This site asks a binder to cover an exposed hydrophobic patch while also dealing with the many arginines spread along the neighbouring helices. Nonpolar side chains gain from being buried, whereas charged groups give up their water only at a price. The target is the phosphate transport system PhoU-like protein from Mycobacteroides, or possibly one domain of it, and the binder is a helical miniprotein of 69 residues. All structures and outcomes here are computed, and none has been measured.

Target sequence: MCGRAADMCTAATALLLGNQSESAATLHTSLRAVSKAGRSISDHAFSLLALQAPVASELRAVVATIHIVGNIDRMAGLAANVGRMALRESPRVTLPGDVRDLVVEMSLAAGYSAQNARCAIERGDPLFARQMEQEDGRMNILHRELFEVVMRPRWPHGCAAAADLVLIGRFYERFADHAVDIARQIYFQATGDHMAPQPQIALIG

Starting binder: MEAEEEIESLLKEMRELIREYHRDHAGGEGSSESLEELFELIRKLADKIIDLFDELLEEEDEDDDDDDR

Predicted starting complex, target first:
């Protein structure tokens, strides 16, 4: 599921950049596949809670699974919505050259966050999960930079383009936030503790 | 659909806030404090818009599920 969300983010960004090899129909199909798989996993996990009364590490695993599936579903929805923004009829989103590289960097950061979340799920390693949260600062920096670019006094592309770009940046930021939430769930699953707030940067690493 | 109409209304509000900022600061007199306040307002609007986009995605799923009857 998580690797598919990363692929959807890449495809949606390709649509924003004007690459015609991707389509909204492909993104919608991928979203439905992710959502269907997520509902199935969540239903099974909920049945385990209701019928088998799991305790200790089993309970943590079931609870973490429900939250992880929810985060992945949100990531897929956010990626599909980036694609929807790229295909809006009026105004169509335009990526001026001075912001194009920034949007590409945000997409790459989002893709990396999803791939790291996939690795955290597969490993179940609380140390990798903590490292992932500690390294999650690039998206916030990129989002702030995008905002500052579009709000500059001499922004030449109009307020509609500025609003669309800020909204797109928020989609990527929330996508990455959900990937970090997955890391928090892996940490909880492995340790029984909630991970400390994300501002714990250099001193713990 | 009402979610689509609300999305367009919120986008219009976001554009107005951005236009007002550009107008008020056309001379390069921007304030980091007013920019920070605007950033927070726009983030809240973006979150509302994102939530409405999610409603649109859920409606598309419900339309497909109606065929299961």
């Amino acid at each position: 599921m998580c690797g598919r969300a990363a692929d959807m983010c890449t495809a949606a960004t390709a649509l924003l950049l004007g690459n015609q090899s991707e389509s909204a129909a492909t993104l919608h199909t991928s979203l439905r596949a992710v959502s269907k798989a997520g509902r199935s996993i969540s239903d099974h996990a909920f049945s385990l809670l209701a019928l088998q009364a799991p305790v200790a590490s089993e309970l943590r695993a079931v609870v973490a699974t429900i939250h992880i599936v929810g985060n992945i579903d949100r990531m897929a929805g956010l990626a599909a919505n980036v694609g929807r923004m790229a295909l809006r009829e009026s105004p169509r989103v335009t990526l001026p050259g001075d912001v194009r590289d920034l949007v590409v960097e945000m997409s790459l950061a989002a893709g990396y966050s999803a791939q790291n979340a996939r690795c955290a799920i597969e490993r179940g390693d609380p140390l990798f999960a903590r490292q992932m949260e500690q390294e999650d600062g690039r998206m916030n920096i990129l989002h702030r930079e995008l905002f500052e670019v579009v709000m500059r006094p001499r922004w030449p592309h109009g307020c509609a383009a500025a609003a669309d770009l800020v909204l797109i940046g928020r989609f990527y930021e929330r996508f990455a936030d959900h990937a970090v939430d997955i890391a928090r769930q892996i940490y909880f699953q492995a340790t029984g503790d909630h991970m400390a707030p994300q501002p714990q940067i250099a001193l713990i690493g | 659909m009402e979610a689509e109409e609300e999305i367009e209304s919120l986008l219009k509000e976001m554009r107005e806030l951005i236009r007002e900022y550009h107008r008020d600061h056309a001379g390069g007199e921007g304030s980091s404090e007013s920019l920070e306040e605007l950033f927070e307002l726009i983030r809240k609007l973006a979150d509302k818009i994102i939530d409405l986009f999610d409603e649109l995605l859920e409606e598309e799923d419900e339309d497909d599920d109606d065929d299961d009857r």

Mutations are always in the binder, and the partners they contact are always in the target. Each trial is built on the current lead, initially the starting design, and compared with it.

The first trial is I18F+H25F+F39M+D54Y. I18 sits among the target's M151, C159, A162 and A163, and H25 grazes P153. F39 lies against H143, R144 and F147, while D54 pairs with R74 and hydrogen-bonds to N81. The combination comes out behind in the prediction, with no reliable placement on the target. Phenylalanine may be too bulky for the space around position 18, but any of the mutations could be responsible.

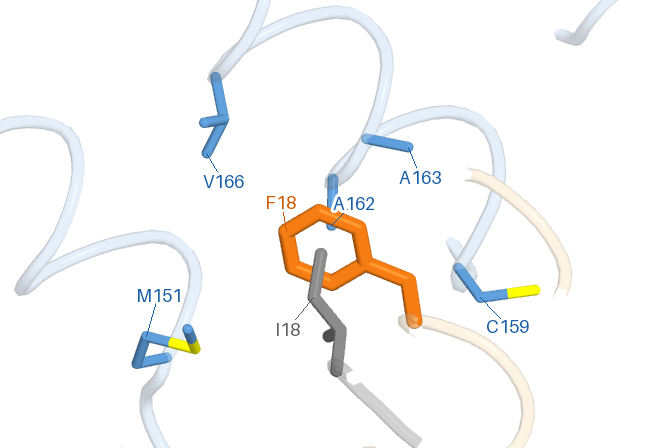
I18F beside the target's M151, C159, A162 and A163, with the old side chain gray, the new one orange and target residues blue. Only one of the repeated predictions is pictured each time, with dashes for its possible hydrogen bonds; some don't hold up in repeat predictions, and the text doesn't count them.

Next is R19I+I50V+D54L+L56F. R19 touches C159, I50 nestles against R170, F171 and R174, D54 has its polar links to R74 and N81, and L56 brushes R84. The calculation disfavors the set and again cannot settle on a bound arrangement. Shortening I50 while removing a neighbouring charge pair plausibly loosens the second helix.

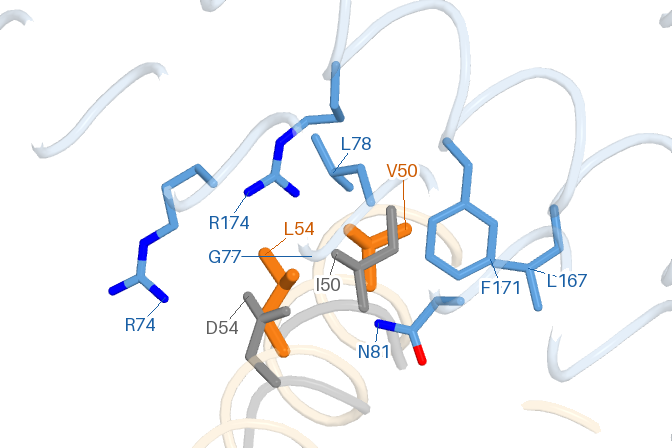
I50V and D54L with the target's R74, N81, F171 and R174.

Y21F+D24K removes the hydroxyl from a tyrosine resting on M151 and reverses a charge that has no regular partner. It is predicted to be harmless, but brings no gain and is not kept. F21 still meets M151 and K24 stays free, so the hydroxyl appears dispensable.

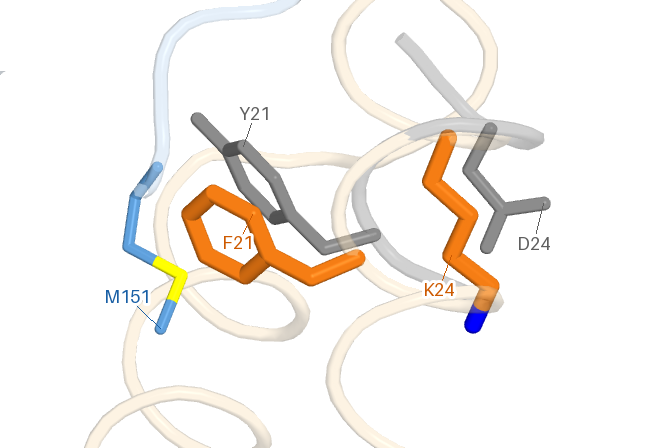
Y21F and D24K with the target's M151.

In R15M+D61E, the arginine being replaced lies on C159 and A160, near the like charge of the target's R88, and the aspartate pairs with R32. The prediction is essentially unchanged. M15 keeps the nonpolar contacts without the positive charge, and E61 trades R32 for a hydrogen bond to S35. The repulsion from R88 may simply be minor.

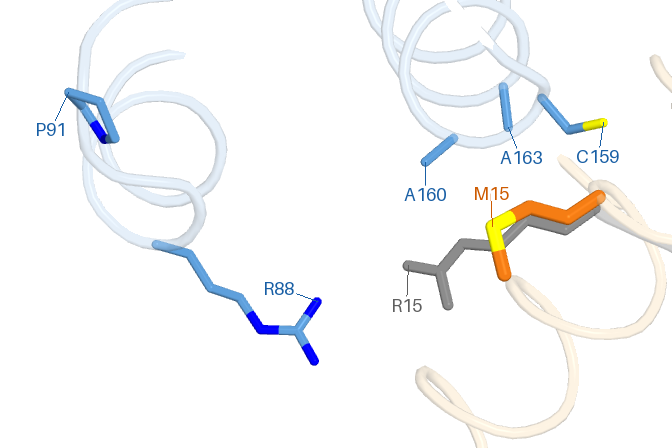
R15M near the target's R88, C159 and A160.

I18K+F39V alters both the isoleucine in the hollow by M151 and A162 and the ring lying on H143, R144 and F147. This is predicted to be very harmful, and no trustworthy complex emerges. Burying a lysine's charge among nonpolar groups is the likeliest cost, though valine also offers much less surface than phenylalanine.

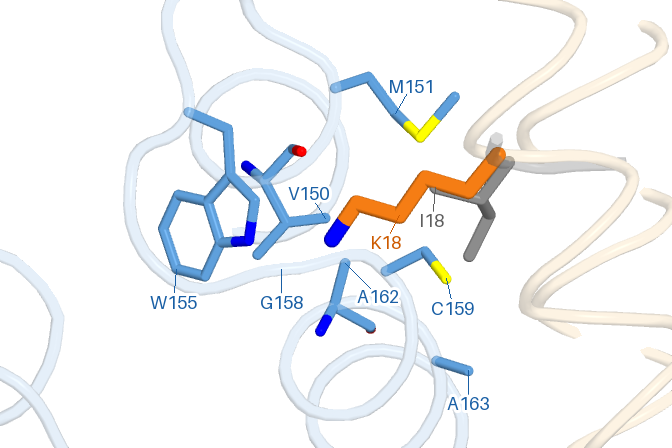
I18K laid onto the earlier design's pose, among the target's M151, W155, C159 and A162.

R19E+Y21F changes the residues touching C159 and M151, respectively. The calculation has no preference between this and the current lead. Both contacts survive, which suggests that position 19 touches through its carbon stem and is indifferent to the charge at its tip.

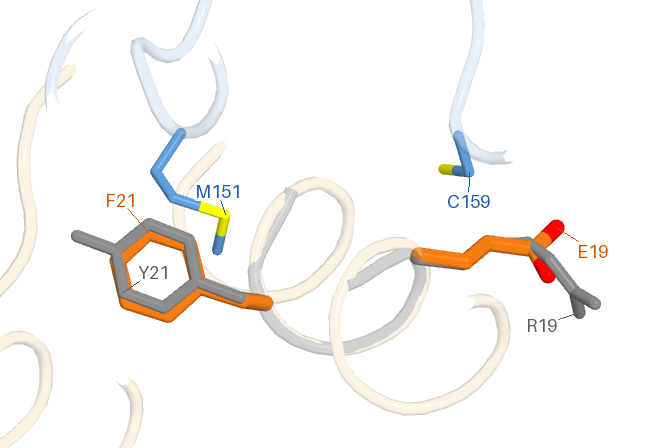
R19E and Y21F with the target's C159 and M151.

L38A+F53N shrinks a leucine on M151 and a phenylalanine spread over N81, R84, M85 and F171. The pair comes out level in the prediction. A38 only skims the surface and N53 retains just N81, but the binder's I42 now reaches F147 and M151, perhaps compensating. Evidently a large ring at position 53 is optional.

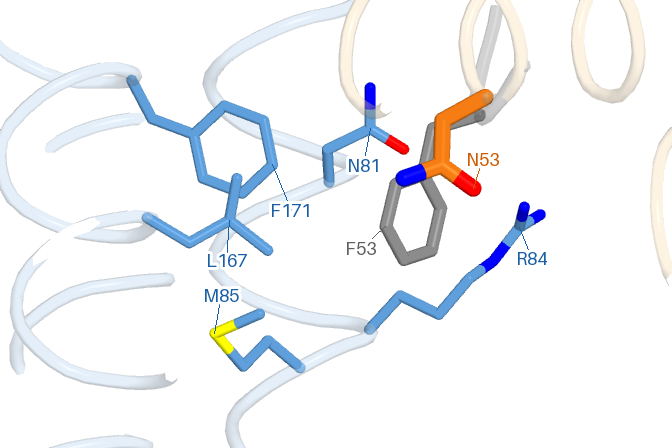
F53N beside the target's N81, R84, M85 and F171.

With M14H+I42L+D61E, the original residues contact A163, V166 and R32, in that order. The effect is predicted to be neutral. H14 extends to V166 and L167, L42 adds F147, and E61 reaches S35 and R39. Meanwhile the binder's I18, L38 and I50 each lose some contact, so gains and losses may cancel.

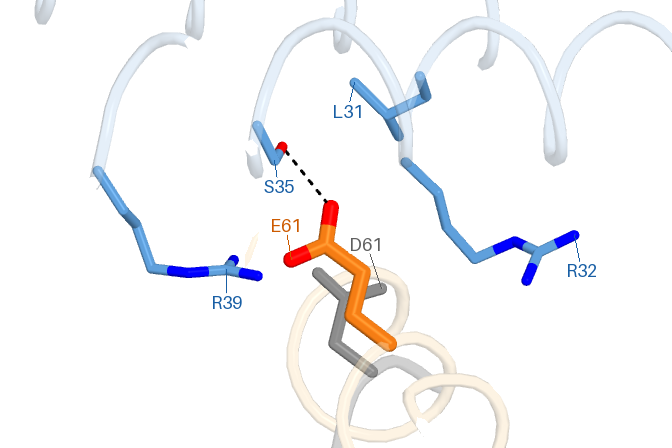
D61E with the target's R32, S35 and R39.

The next trial, M14L+R43M+L57R+D61E, starts from M14 on A163, R43 against the similarly charged R170, L57 on L31 and G77, and D61 paired with R32. It comes out ahead in the prediction, and all four mutations enter the current lead. L14 adds L167, and M43 lies on H143 and R170 without the repulsion. R57 keeps L31 while forming a salt bridge and a backbone hydrogen bond with D73, and E61 engages S35 and R39. D61E has already appeared without benefit, so the gain probably involves the others, with better charge matching at 43 and 57 an attractive explanation.

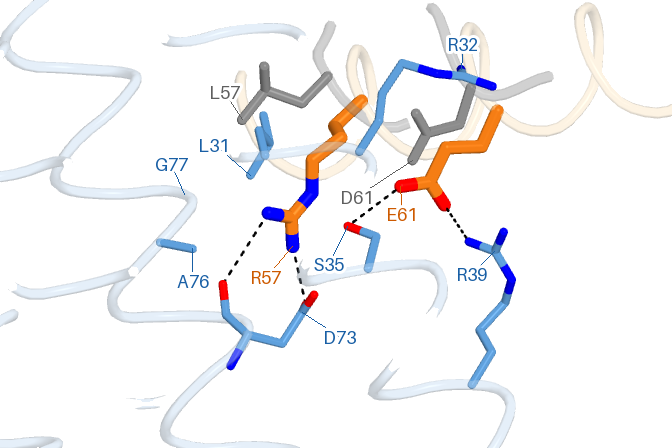
L57R and D61E with the target's L31, S35, R39 and D73.

Y21I+F39N replaces the aromatic rings on M151 and on H143, R144 and F147. This variant is disfavored by the calculation. I21 still touches M151, but N39 keeps only F147, and the binder's nearby L35 and E36 lose their partners. A small polar amide is probably a poor cover for this surface, although the ring at 21 may be missed too.

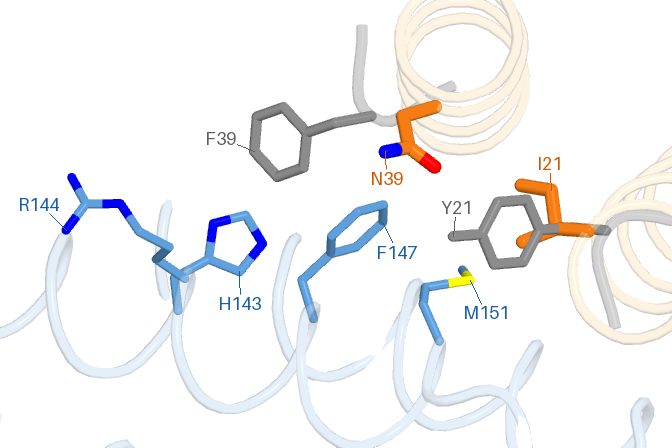
F39N and Y21I with the target's H143, R144, F147 and M151.

E36K+D47Y acts on two acids, E36 paired with R144 and D47 paired with R170 and R174. It is predicted to be harmful. K36 finds no partner, and Y47 merely leans on R170. Losing these salt bridges, and adding positive charge to an already basic region, would account for the result.

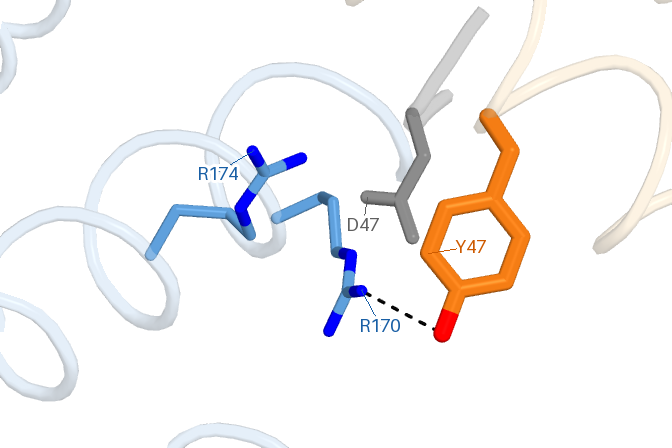
D47Y beside the target's R170 and R174.

In E29P+F39Y+M43L+D64E, loop residue E29 grazes P153, F39 covers H143, R144 and F147, M43 touches H143 and R170, and D64 pairs with R32. The set comes out neither ahead nor behind in the prediction. Y39 preserves the ring's contacts and adds a hydrogen bond to H143, which L43 no longer reaches. E64 adds H28, and P29 stays marginal. These conservative swaps seem to give equivalent packing.

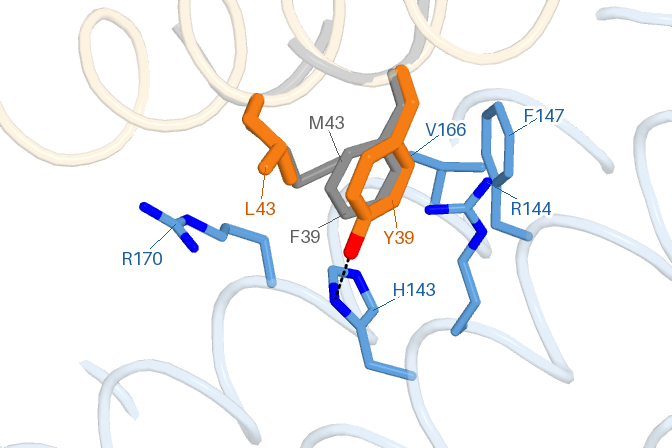
F39Y and M43L with the target's H143, R144, F147 and R170.

F39I+F53L+E60D+D64I replaces the ring over H143, R144 and F147, the ring against N81, R84 and F171, an acid skimming H28 and the acid paired with R32. Together they are predicted to be harmless, with no advantage. L53 keeps the same partners, while D60 and I64 have none. I39 holds only F147, so a sizeable aliphatic residue can apparently serve here, and the salt bridge from position 64 looks expendable.

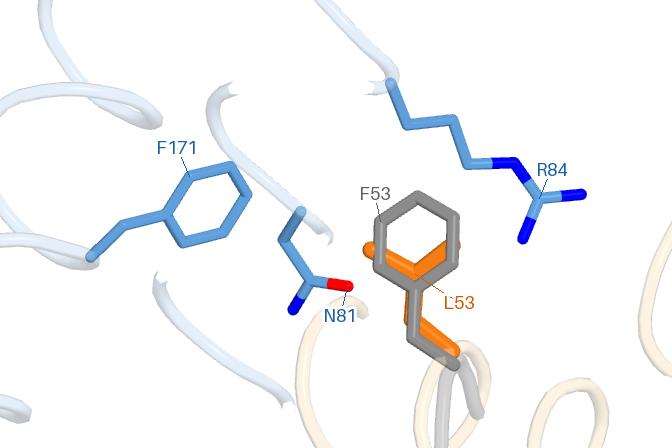
F53L against the target's N81, R84 and F171.

F53Q+D54H changes that same ring by N81, R84 and F171, along with an aspartate that has no consistent partner in the current lead. The calculation favors the pair, and both are carried forward. Q53 hydrogen-bonds to N81, H54 rests against R74, and the binder's D51 gains salt bridges to R74 and R174. Polar side chains seem well matched to this stretch, though the two contributions cannot be separated.

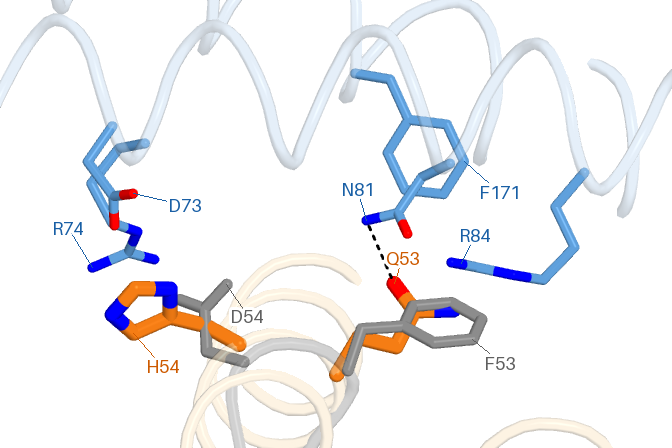
F53Q and D54H with the target's R74, N81, R84 and F171.

M1S+H22F+S34D alters two residues that stay clear of the target and a histidine that touches M151 and W155 and hydrogen-bonds to the V150 backbone. The trio is predicted to be helpful and joins the current lead. F22 gives up the hydrogen bond but fills out the pocket, reaching C159 and A162 as well. That fuller nonpolar fit is the likeliest source of the gain, although S1 and D34, still without contacts, could act indirectly.

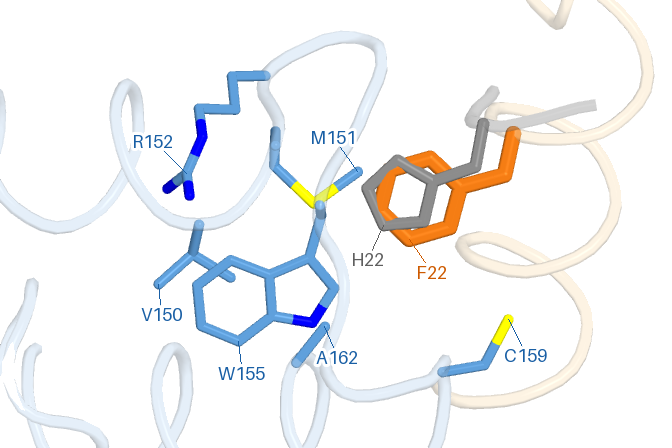
H22F among the target's M151, W155, C159 and A162.

D47A+E61D removes the carboxylate bridging R170 and R174 and shortens the one reaching S35 and R39. It comes out far behind in the prediction, without a dependable binding mode. Earlier designs accommodate aspartate at 61, so suspicion falls mainly on D47A, which agrees with the setback involving D47Y.

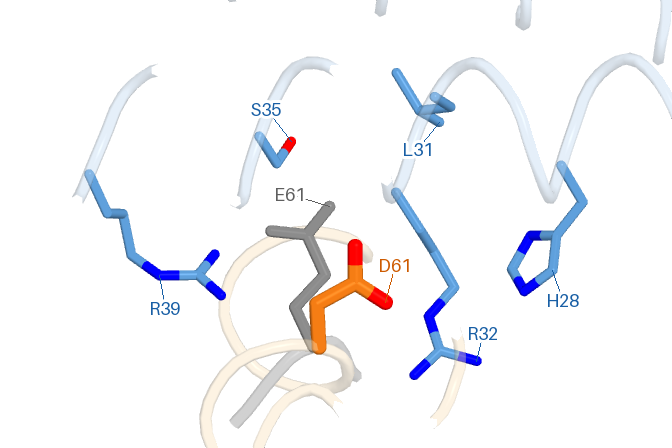
E61D laid onto the earlier design's pose, near the target's R32, S35 and R39.

For L11Y+L35M+I42L, L11 just brushes L167, L35 touches F147, and I42 sits on F147 and V166. The calculation rates the variant about even with the current lead. Y11 reaches A163 and L167 and hydrogen-bonds to D164, M35 adds M151, and L42 keeps its neighbours. The contacts do not explain why the extra coverage brings nothing.

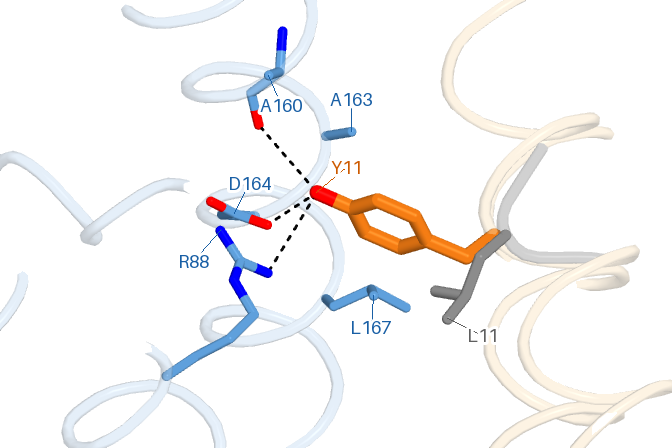
L11Y with the target's A163, D164 and L167.

Y21Q+F22M replaces the tyrosine on M151 and the phenylalanine enclosed by M151, W155, C159 and A162. The change is predicted to be harmful. Q21 still touches M151, but M22 loses M151 and A162. A flexible chain probably fills this pocket less well than a ring, and losing the aromatic at 21 may add to the cost.

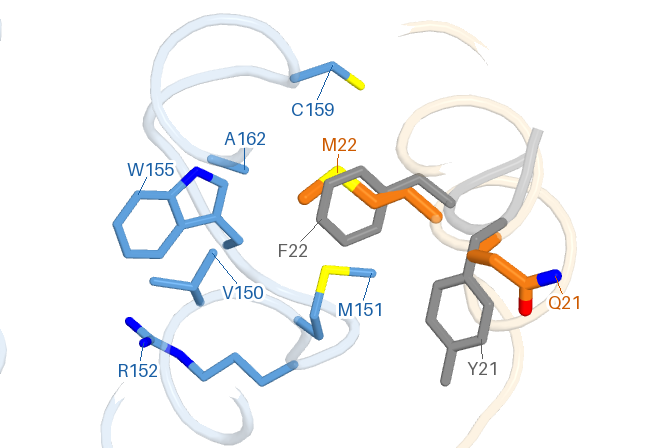
F22M and Y21Q with the target's M151, W155, C159 and A162.

The best design is therefore the one reached with M1S+H22F+S34D, which also carries M14L+R43M+L57R+D61E and F53Q+D54H. It comes out far ahead of the start in the prediction, with a confidently modelled interface.

Final binder: SEAEEEIESLLKELRELIREYFRDHAGGEGSSEDLEELFELIMKLADKIIDLQHELREEEEEDDDDDDR

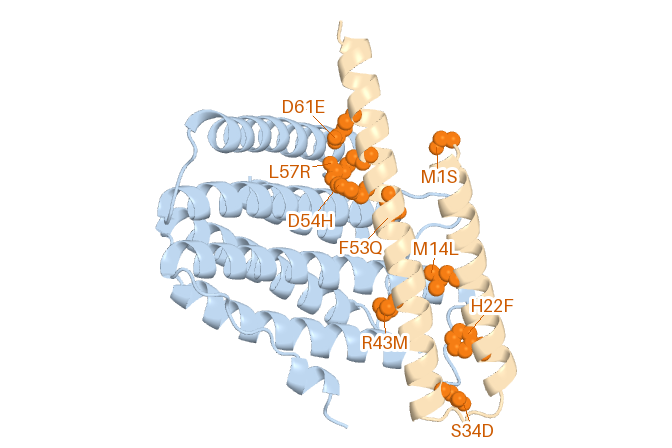
The whole final complex, with the target pale blue, the binder pale orange and the side chains that differ from the start as orange spheres.

The predictions favor a binder that is nonpolar over the target's patch around F147, M151, W155 and A163, and polar along the arginine-rich stretch beyond it. On the first helix, that means leucine at 14, isoleucine at 18, an aromatic at 21 and phenylalanine at 22. On the second, it means a substantial hydrophobic residue at 39, aliphatic ones at 42 and 50, and an uncharged one at 43 beside the target's R170.

Among polar positions, the best case is for aspartate at 47 facing R170 and R174, supported by acids at 36 and 51 facing R144 and R74. The favored design also has glutamine at 53 for N81, histidine at 54 against R74, arginine at 57 for D73 and glutamate at 61 for S35 and R39. Binder positions 15, 19, 24 and 64 appear tolerant. Since the mutations come in groups, the warnings are inferences: avoid charge or extra bulk at 18, a small polar residue at 39, loss of the rings at 21 and 22, and loss of the acids at 36 and, above all, 47.